# Designing an antibody against a glutamyl-tRNA reductase dimerisation domain

The target comes from a Gemmatimonadota bacterium protein annotated as containing a glutamyl-tRNA reductase dimerisation domain. The binder is an antibody Fv.

Target sequence: MVPVLKELRDQMERVRADEVARALHRMHLSPEDRAQLEHFSQALLNKFLHQPTVALKEAAGAGRGYGLLEALKRLFGLGPRDDA

Starting design: VH: QVQLQESGGGLVQPRGSLKLSCAASGFTFSKYDMNWVRQAPGKGLEWVARIDIKNYFYATYYADSVRDRFTISRDDSQSMLYLQMNNLKTEDTGIYYCVRELRPGILDYWGQGTTLTVSS VL: DIQLTQSPSSLAVSAGEKVTMNCKSSQNLFLSVTKKNDLAWYRQKPGQSPKLLIYWASKRYSGVPDRFTGSGSGTDFTLTISSVQAEDLAVYYCKQDYNQVTFGGGTKLEIK

In silico complex, binder last:
């Protein structure tokens, strides 16, 4: 359960970093506004990951995490079977 | 293999108009942001314009020197990039390159260029 | 706008010699979110279009010979050619992509 949550966060962090970099390449921003954009992006990511994280931890604590874990892996391409 | 072939350059009088084209092949054109970069005779390189892919709403960006005079556009179904240039100035003279953006800011493949001369 | 100053403006060396050229940026090019320096090097041979050599300050683009090495960080960057060949006759441009895209003025390399 924890390894999959870490993998999801790492994947989403890579997406966040790429999108922030793209935005910074396009915009004329002061150093202060660049920092605010990075903070905005992190807050947005944390809000998106909050509910999946809570739901997976609750299901794992109740012994019912398997189905939800498999769905998450399929939806985001996580886990060992993604190598092609 | 990746190919970018510009066309449509020529001799134009000041305040005239001209449209450049770039035919792309050898890669999935619709997956790449595209750029125009120019080079005045005997001078260095100047970025001119960028157009994003559909996923970023085909957003367009322009250097200040060409804003409101130039319009970048693309046709993903034909793998074509365009640059409509209006109200041309002698300072616009140069070689215009069609350029692929591999990653944001990284200009990895350049066409051979087409020459625009703005002269009275 | 970010200004890039290249030095020297031109130089001439014999084949086989080591060449070093510099690019100085008016602003720090390190992007914290990617942990990369947004600085690239291009080679433009006479009559040809520019070719990408190095991006992220030190990453060689596919197919670029290992005699080309990029280094530096922040505001000061260097392109080194460890053993210059006749085909390296060109103008070399640095380019930043930290904010928009701007190019340096170029360094012209001649082979004696």
């Amino acid at each position: 359960m924890v390894p999959v949550l870490k993998e999801l966060r790492d994947q989403m962090e890579r997406v966040r970093a790429d999108e922030v970099a793209r935005a910074l390449h396009r915009m004329h921003l002061s150093p202060e506004d660049r920092a605010q954009l990075e903070h905005f992006s992190q807050a947005l990511l944390n809000k998106f990951l909050h509910q999946p994280t809570v739901a997976l931890k609750e299901a794992a604590g109740a012994g019912r995490g398997y189905g939800l874990l498999e769905a998450l892996k399929r939806l985001f391409g996580l886990g060992p079977r993604d190598d092609a | 293999q990746v190919q970018l072939q510009e066309s449509g350059g020529g001799l134009v009088q000041p305040r005239g108009s001209l449209k450049l084209s770039c035919a792309a092949s050898g890669f999935t054109f619709s997956k790449y942001d595209m750029n125009w970069v120019r080079q005045a005779p005997g001078k260095g390189l100047e970025w001119v314009a960028r157009i994003d892919i559909k996923n970023y709403f085909y957003a367009t960006y322009y250097a200040d020197s060409v804003r409101d005079r130039f319009t970048i556009s693309r046709d993903d179904s034909q793998s074509m990039l365009y640059l409509q240039m209006n109200n041309l100035k002698t300072e616009d003279t140069g070689i215009y390159y069609c350029v692929r953006e591999l990653r944001p800011g990284i200009l990895d493949y350049w066409g051979q260029g087409t020459t625009l001369t703005v002269s009275s | 706008d970010i200004q890039l100053t290249q030095s020297p403006s031109s130089l001439a060396v014999s084949a086989g010699e080591k060449v070093t050229m510099n690019c100085k940026s008016s602003q720090n090019l390190f992007l914290s979110v990617t942990k990369k320096n947004d600085l690239a090097w291009y080679r433009q041979k006479p009559g040809q279009s520019p070719k990408l050599l190095i991006y992220w300050a030190s990453k060689r683009y596919s197919g670029v010979p290992d005699r080309f090495t990029g280094s530096g960080s922040g505001t000061d960057f260097t392109l080194t050619i460890s053993s210059v060949q006749a085909e390296d006759l060109a103008v070399y441009y640095c380019k930043q992509d930290y904010n928009q895209v701007t190019f340096g003025g170029g360094t012209k390399l001649e082979i004696k």

The site spans the helical stretch R16 to R26, loop residues H28 and L29, and helical R34 and E38. Target residues have no prefix, while H: and L: mark the antibody's heavy and light chains, each numbered sequentially. All structures and outcomes here are computed, not measured.

## The arginines and the rim

Q: Would H:D52S, H:P104R, L:S32K and L:Y98E help or hurt the predicted interaction?

A: Hurt, badly, and no reliable pose emerges. H:D52 gives up salt bridges to R22 and R26, while H:P104, which rests against R22 and H25, becomes a cation beside an arginine. Both plausibly cost binding, though neither is isolated.

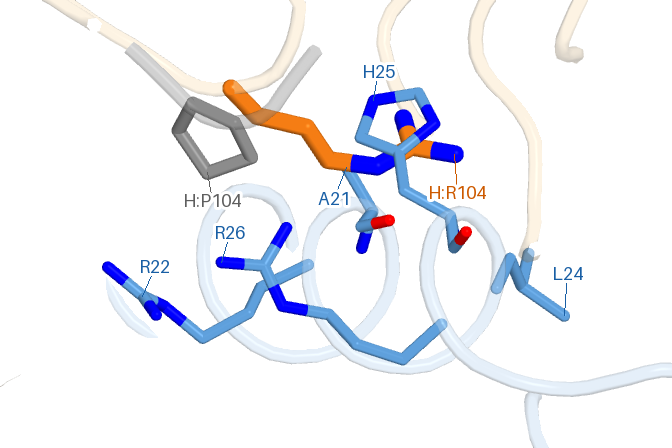
H:P104R laid onto the earlier pose near R22, H25 and R26, with the old side chain gray, the new one orange and target residues blue. These views use one predicted model apiece and draw its polar contacts as dashes; some don't hold up in repeat predictions, and the text doesn't count them.

Q: Would you expect H:Y56N, H:E101D, L:V33L and L:Y98E to destabilise the complex?

A: Yes, probably severely, and the pose is uncertain. The substitutions remove the aromatic rings at E19 and R34, shorten the acid reaching R26, and enlarge the side chain against A17, V20 and A21. The starting design stays.

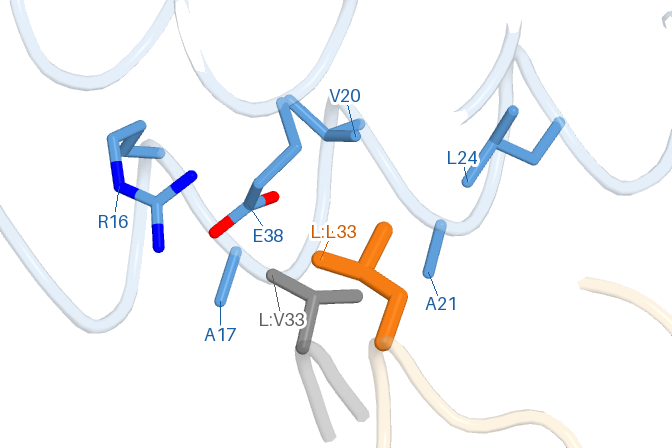
L:V33L near A17, V20 and A21.

## The light chain near H25

Q: How does predicted affinity change with L:D38S and L:V101D?

A: It rises sharply, and both are carried forward. L:V101 has no steady contact, whereas the aspartate hydrogen-bonds to H25 and lies against it. L:D38's faint H25 contact and L:D97's backbone bond to it disappear. A carboxylate suits a histidine's NH, which may explain the gain, though L:D38S could contribute.

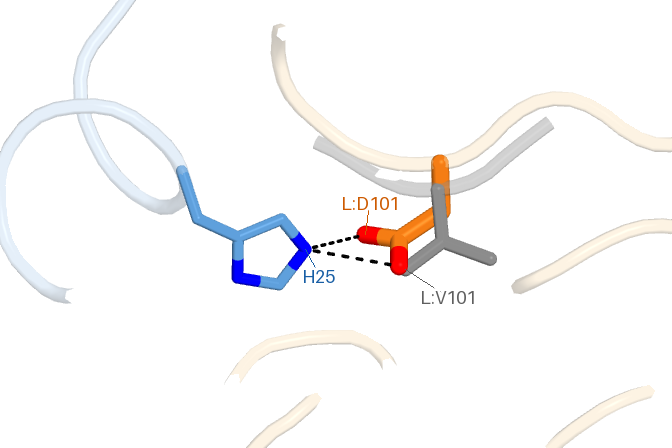
L:V101D beside H25.

Q: Does predicted binding survive L:L31I and L:N99G intact?

A: No, it weakens relative to the best design so far. Isoleucine loses the leucine's packing against A21, and glycine gives up most of the asparagine's light contacts around the H28 loop. L:Q100 also loses its backbone bonds to H25, suggesting that CDR-L3 shifts.

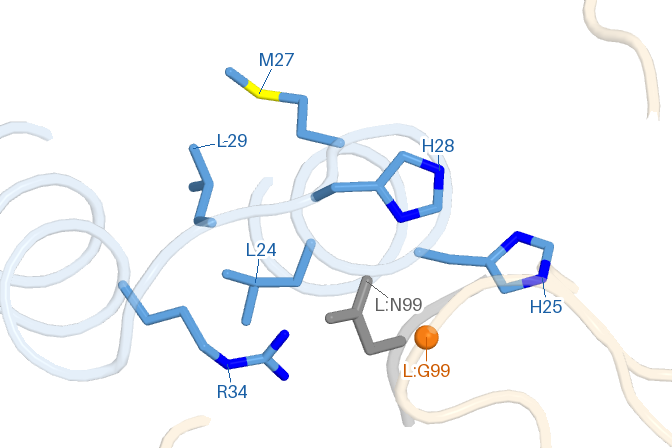
L:N99G near L24, H25, H28 and R34.

## Around R22 and R26

Q: Would H:D52Q and L:S32N help or hurt in the model?

A: Hurt, greatly. Neutral glutamine touches R26 but forms no salt bridge with either arginine. L:N32 gains a hydrogen bond to E38, apparently poor compensation for the missing charge.

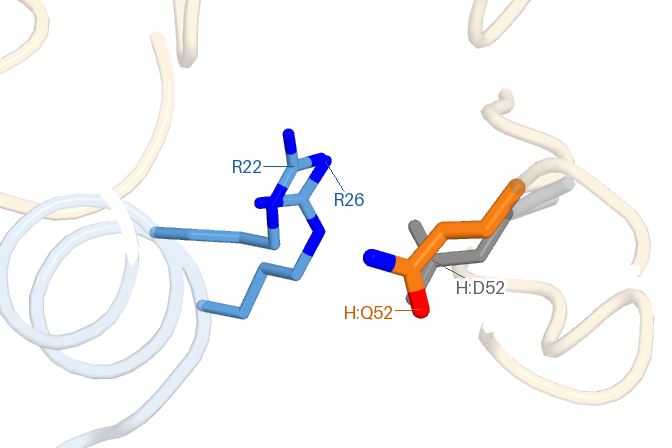
H:D52Q beside R22 and R26.

Q: Would you expect H:R50L, H:D52T, L:V33I and L:Q100P to destabilise the complex?

A: Yes, it is likely less stable. Leucine removes a positive charge near R26, but threonine forfeits the H:D52 salt bridges. L:I33 trades A21 for E38, and proline, lacking a backbone NH, replaces hydrogen bonds to H25 with packing. New bonds elsewhere do not make up the difference.

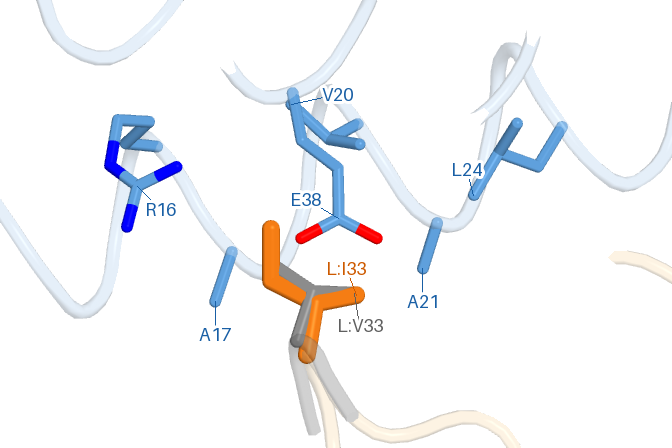
L:V33I near A17, V20, A21 and E38.

Q: What happens to predicted affinity with H:R50S, H:E101Q, L:D97G and L:D101L?

A: It falls. Serine relieves the like-charge pairing with R26 but hardly reaches it. H:Q101 loses the R26 salt bridge, and L:L101 contacts H25 without hydrogen bonding. These losses seem to outweigh the gains, including a backbone bond from L:G97 to H25.

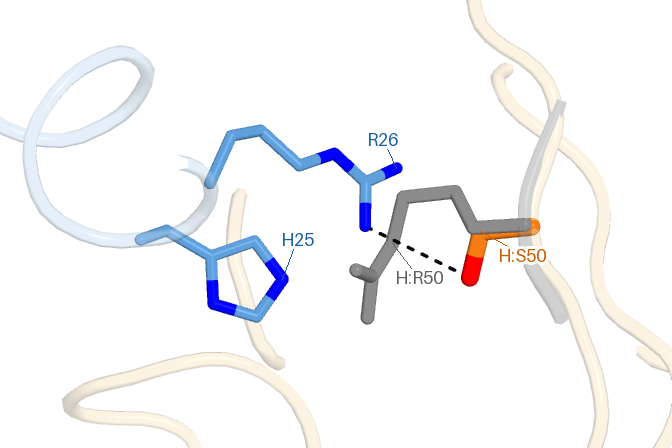
H:R50S near H25 and R26.

## CDR-L1, CDR-L3 and their neighbours

Q: Does modelled binding survive H:R103G, L:F30Y, L:T34D and L:D101V intact?

A: No, it weakens greatly. The first two positions make no steady contact before or after. L:D34 gains a hydrogen bond to H25, while L:V101 loses touch with it. Reaching H25 from CDR-L1 may be no substitute for L:D101.

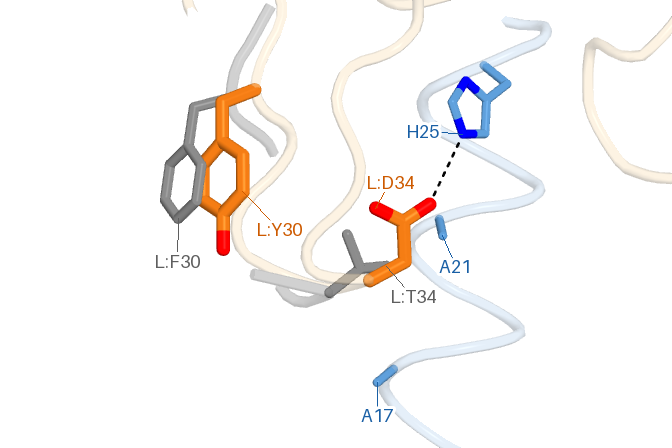
L:T34D and L:F30Y with A17, A21 and H25.

Q: Would H:D52M, H:G105S, L:S32D and L:N99G help or hurt the predicted interaction?

A: Hurt, badly, leaving no trustworthy pose. Methionine cannot pair with the arginines as H:D52 does, and L:S32D puts an acid near acidic E38. Either could matter, as could the altered loop flexibility at H:105 and L:99.

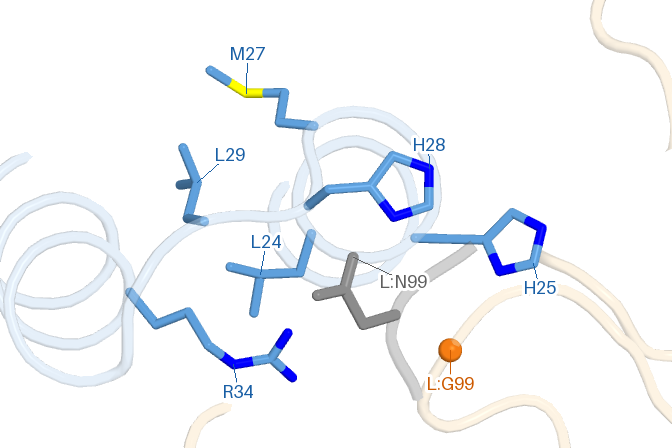
L:N99G with L24, H25, H28 and L29.

Q: Would you expect L:L31I, L:T34I, L:N99T and L:Q100G to destabilise the complex?

A: No, it is likely stabilised, and this becomes the best design so far. L:I31 again leaves A21, but L:I34 turns the threonine's glancing contact into packing against A17 and A21, a good match for those small nonpolar residues. L:T99 gains hydrogen bonds to the backbone of L24 and H28, while L:G100 keeps the backbone bonds to H25. The credit belongs to the set.

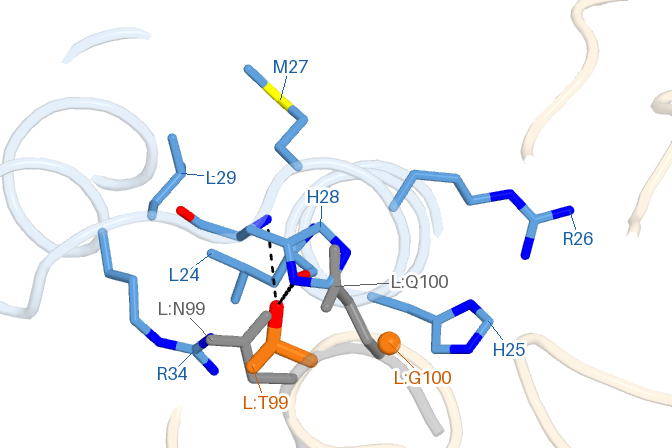
L:N99T and L:Q100G beside L24, H25 and H28.

Q: Describe the change in predicted affinity from L:G100Q and L:D101V.

A: It falls steeply. Both positions lose their hydrogen bonds to H25, and L:T99 loses its hold on the target backbone. This suggests that the three neighbours work as a unit.

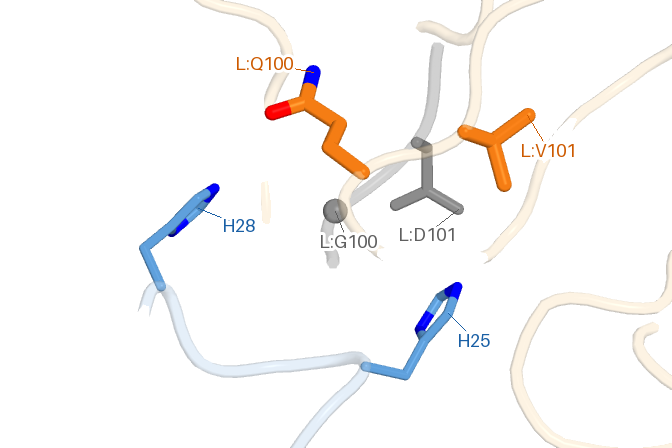
L:G100Q and L:D101V near H25 and H28.

## Contacts across both chains

Q: Does predicted binding survive H:D52H, H:Y56F, H:P104L and L:Y98K intact?

A: No, it weakens greatly and the pose changes. H:H52 moves from the arginines to R14, V15 and D18, and H:F56 from E19 and R22 to a patch including M12 and F76. H:L104 and L:K98 also leave their former partners. Losing the charge and hydroxyl groups probably helps dislodge the antibody.

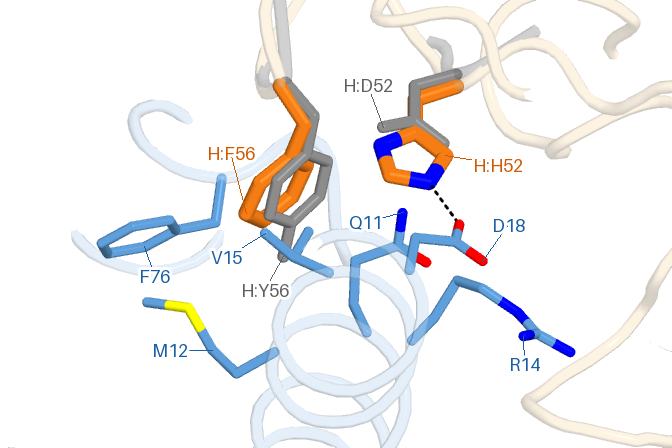
H:Y56F and H:D52H, with the old binder laid onto the new pose, near M12, V15, D18 and F76.

Q: Would H:E101Q, L:S32R, L:V33S and L:Y98L help or hurt in the model?

A: Hurt, severely, with no dependable pose. Arginine might suit nearby E38, but the design neutralises a partner of R26, makes a nonpolar helix contact polar, and removes the tyrosine that bonds to R34.

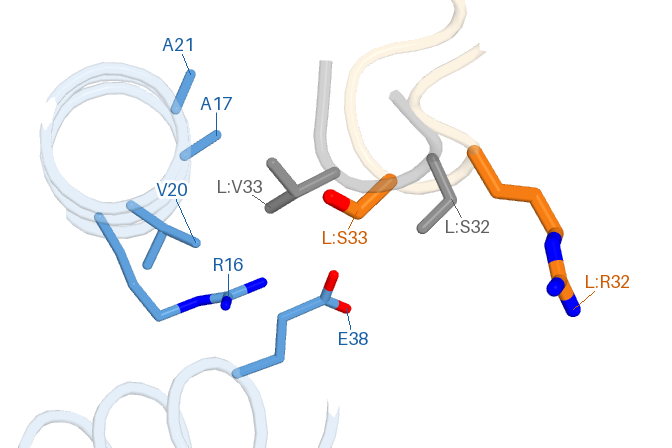
L:V33S and L:S32R laid onto the earlier pose near A17, V20, A21 and E38.

Q: Would you expect H:G105P and L:G100D to destabilise the complex?

A: Yes, it is likely destabilised. Proline gains packing against H25, and aspartate keeps the backbone bonds while adding a bond to H28. However, H:P104 loses H25 and L:T99 swaps H28 for M27. The contacts do not clearly explain the decline.

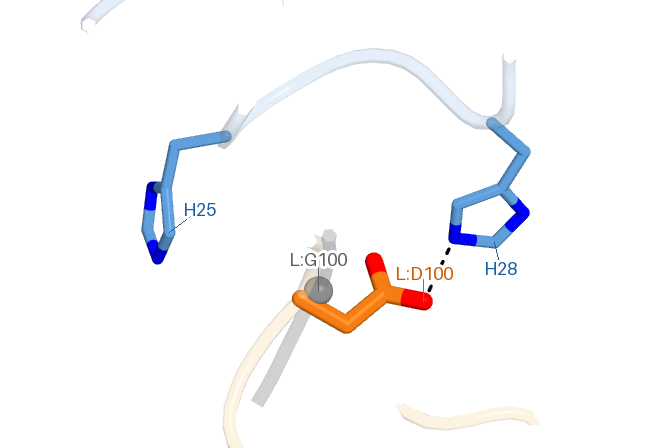
L:G100D beside H25 and H28.

Q: How does predicted affinity respond to H:R50D, L:I34K, L:Y98V and L:D101S?

A: It falls sharply, despite new salt bridges from H:D50 to R26 and from L:K34 to D18. Valine loses the tyrosine's hydrogen bonds to R34, and serine only grazes H25. Those losses may outweigh the better charge matching.

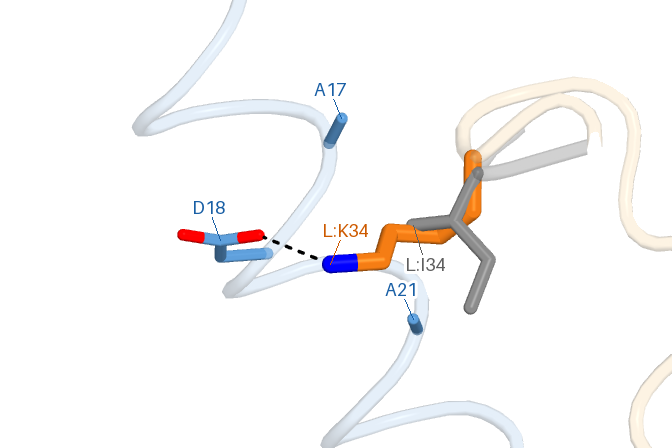
L:I34K near A17, D18 and A21.

Q: Does modelled binding survive L:I34T, L:T99G, L:G100Q and L:D101V intact?

A: No, it weakens greatly and the pose cannot be trusted. The design removes the isoleucine against the helix and rewrites the CDR-L3 stretch bonded to L24, H25 and H28, probably undoing the light chain's grip.

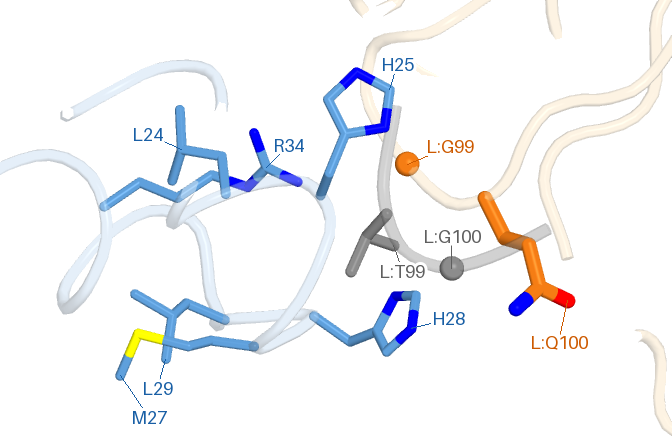
L:T99G and L:G100Q near L24, H25 and H28.

## What the target wants

The best design overall keeps the starting heavy chain and carries L:L31I, L:T34I, L:D38S, L:N99T, L:Q100G and L:V101D. It is predicted to bind far better than the start, with a confidently modelled interface.

Final design: VH: QVQLQESGGGLVQPRGSLKLSCAASGFTFSKYDMNWVRQAPGKGLEWVARIDIKNYFYATYYADSVRDRFTISRDDSQSMLYLQMNNLKTEDTGIYYCVRELRPGILDYWGQGTTLTVSS VL: DIQLTQSPSSLAVSAGEKVTMNCKSSQNLFISVIKKNSLAWYRQKPGQSPKLLIYWASKRYSGVPDRFTGSGSGTDFTLTISSVQAEDLAVYYCKQDYTGDTFGGGTKLEIK

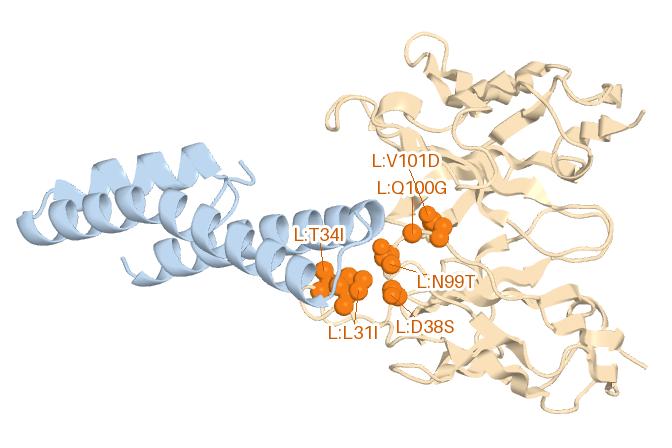
The final complex, with the target pale blue, the binder pale orange and side chains that differ from the start as orange spheres.

Because substitutions come in groups, the lessons for single positions are inferences. The predictions favor acids at H:D33, H:D52 and H:E101 facing the R22 and R26 patch, with H:Y56 at E19, H:Y61 at R26 and H:P104 against R22 and H25. In the light chain they favor branched nonpolar L:V33 and L:I34 on the A17 and A21 face, and L:Y98 at R34. Around H25 they favor a short hydroxyl side chain at L:T99, glycine at L:100 and a carboxylate at L:D101.

They argue against replacing H:D52, H:E101, L:Y98 or L:D101, and against giving up these anchors for new contacts elsewhere. Even H:R50, despite its like charge beside R26, is not replaced in any improved design.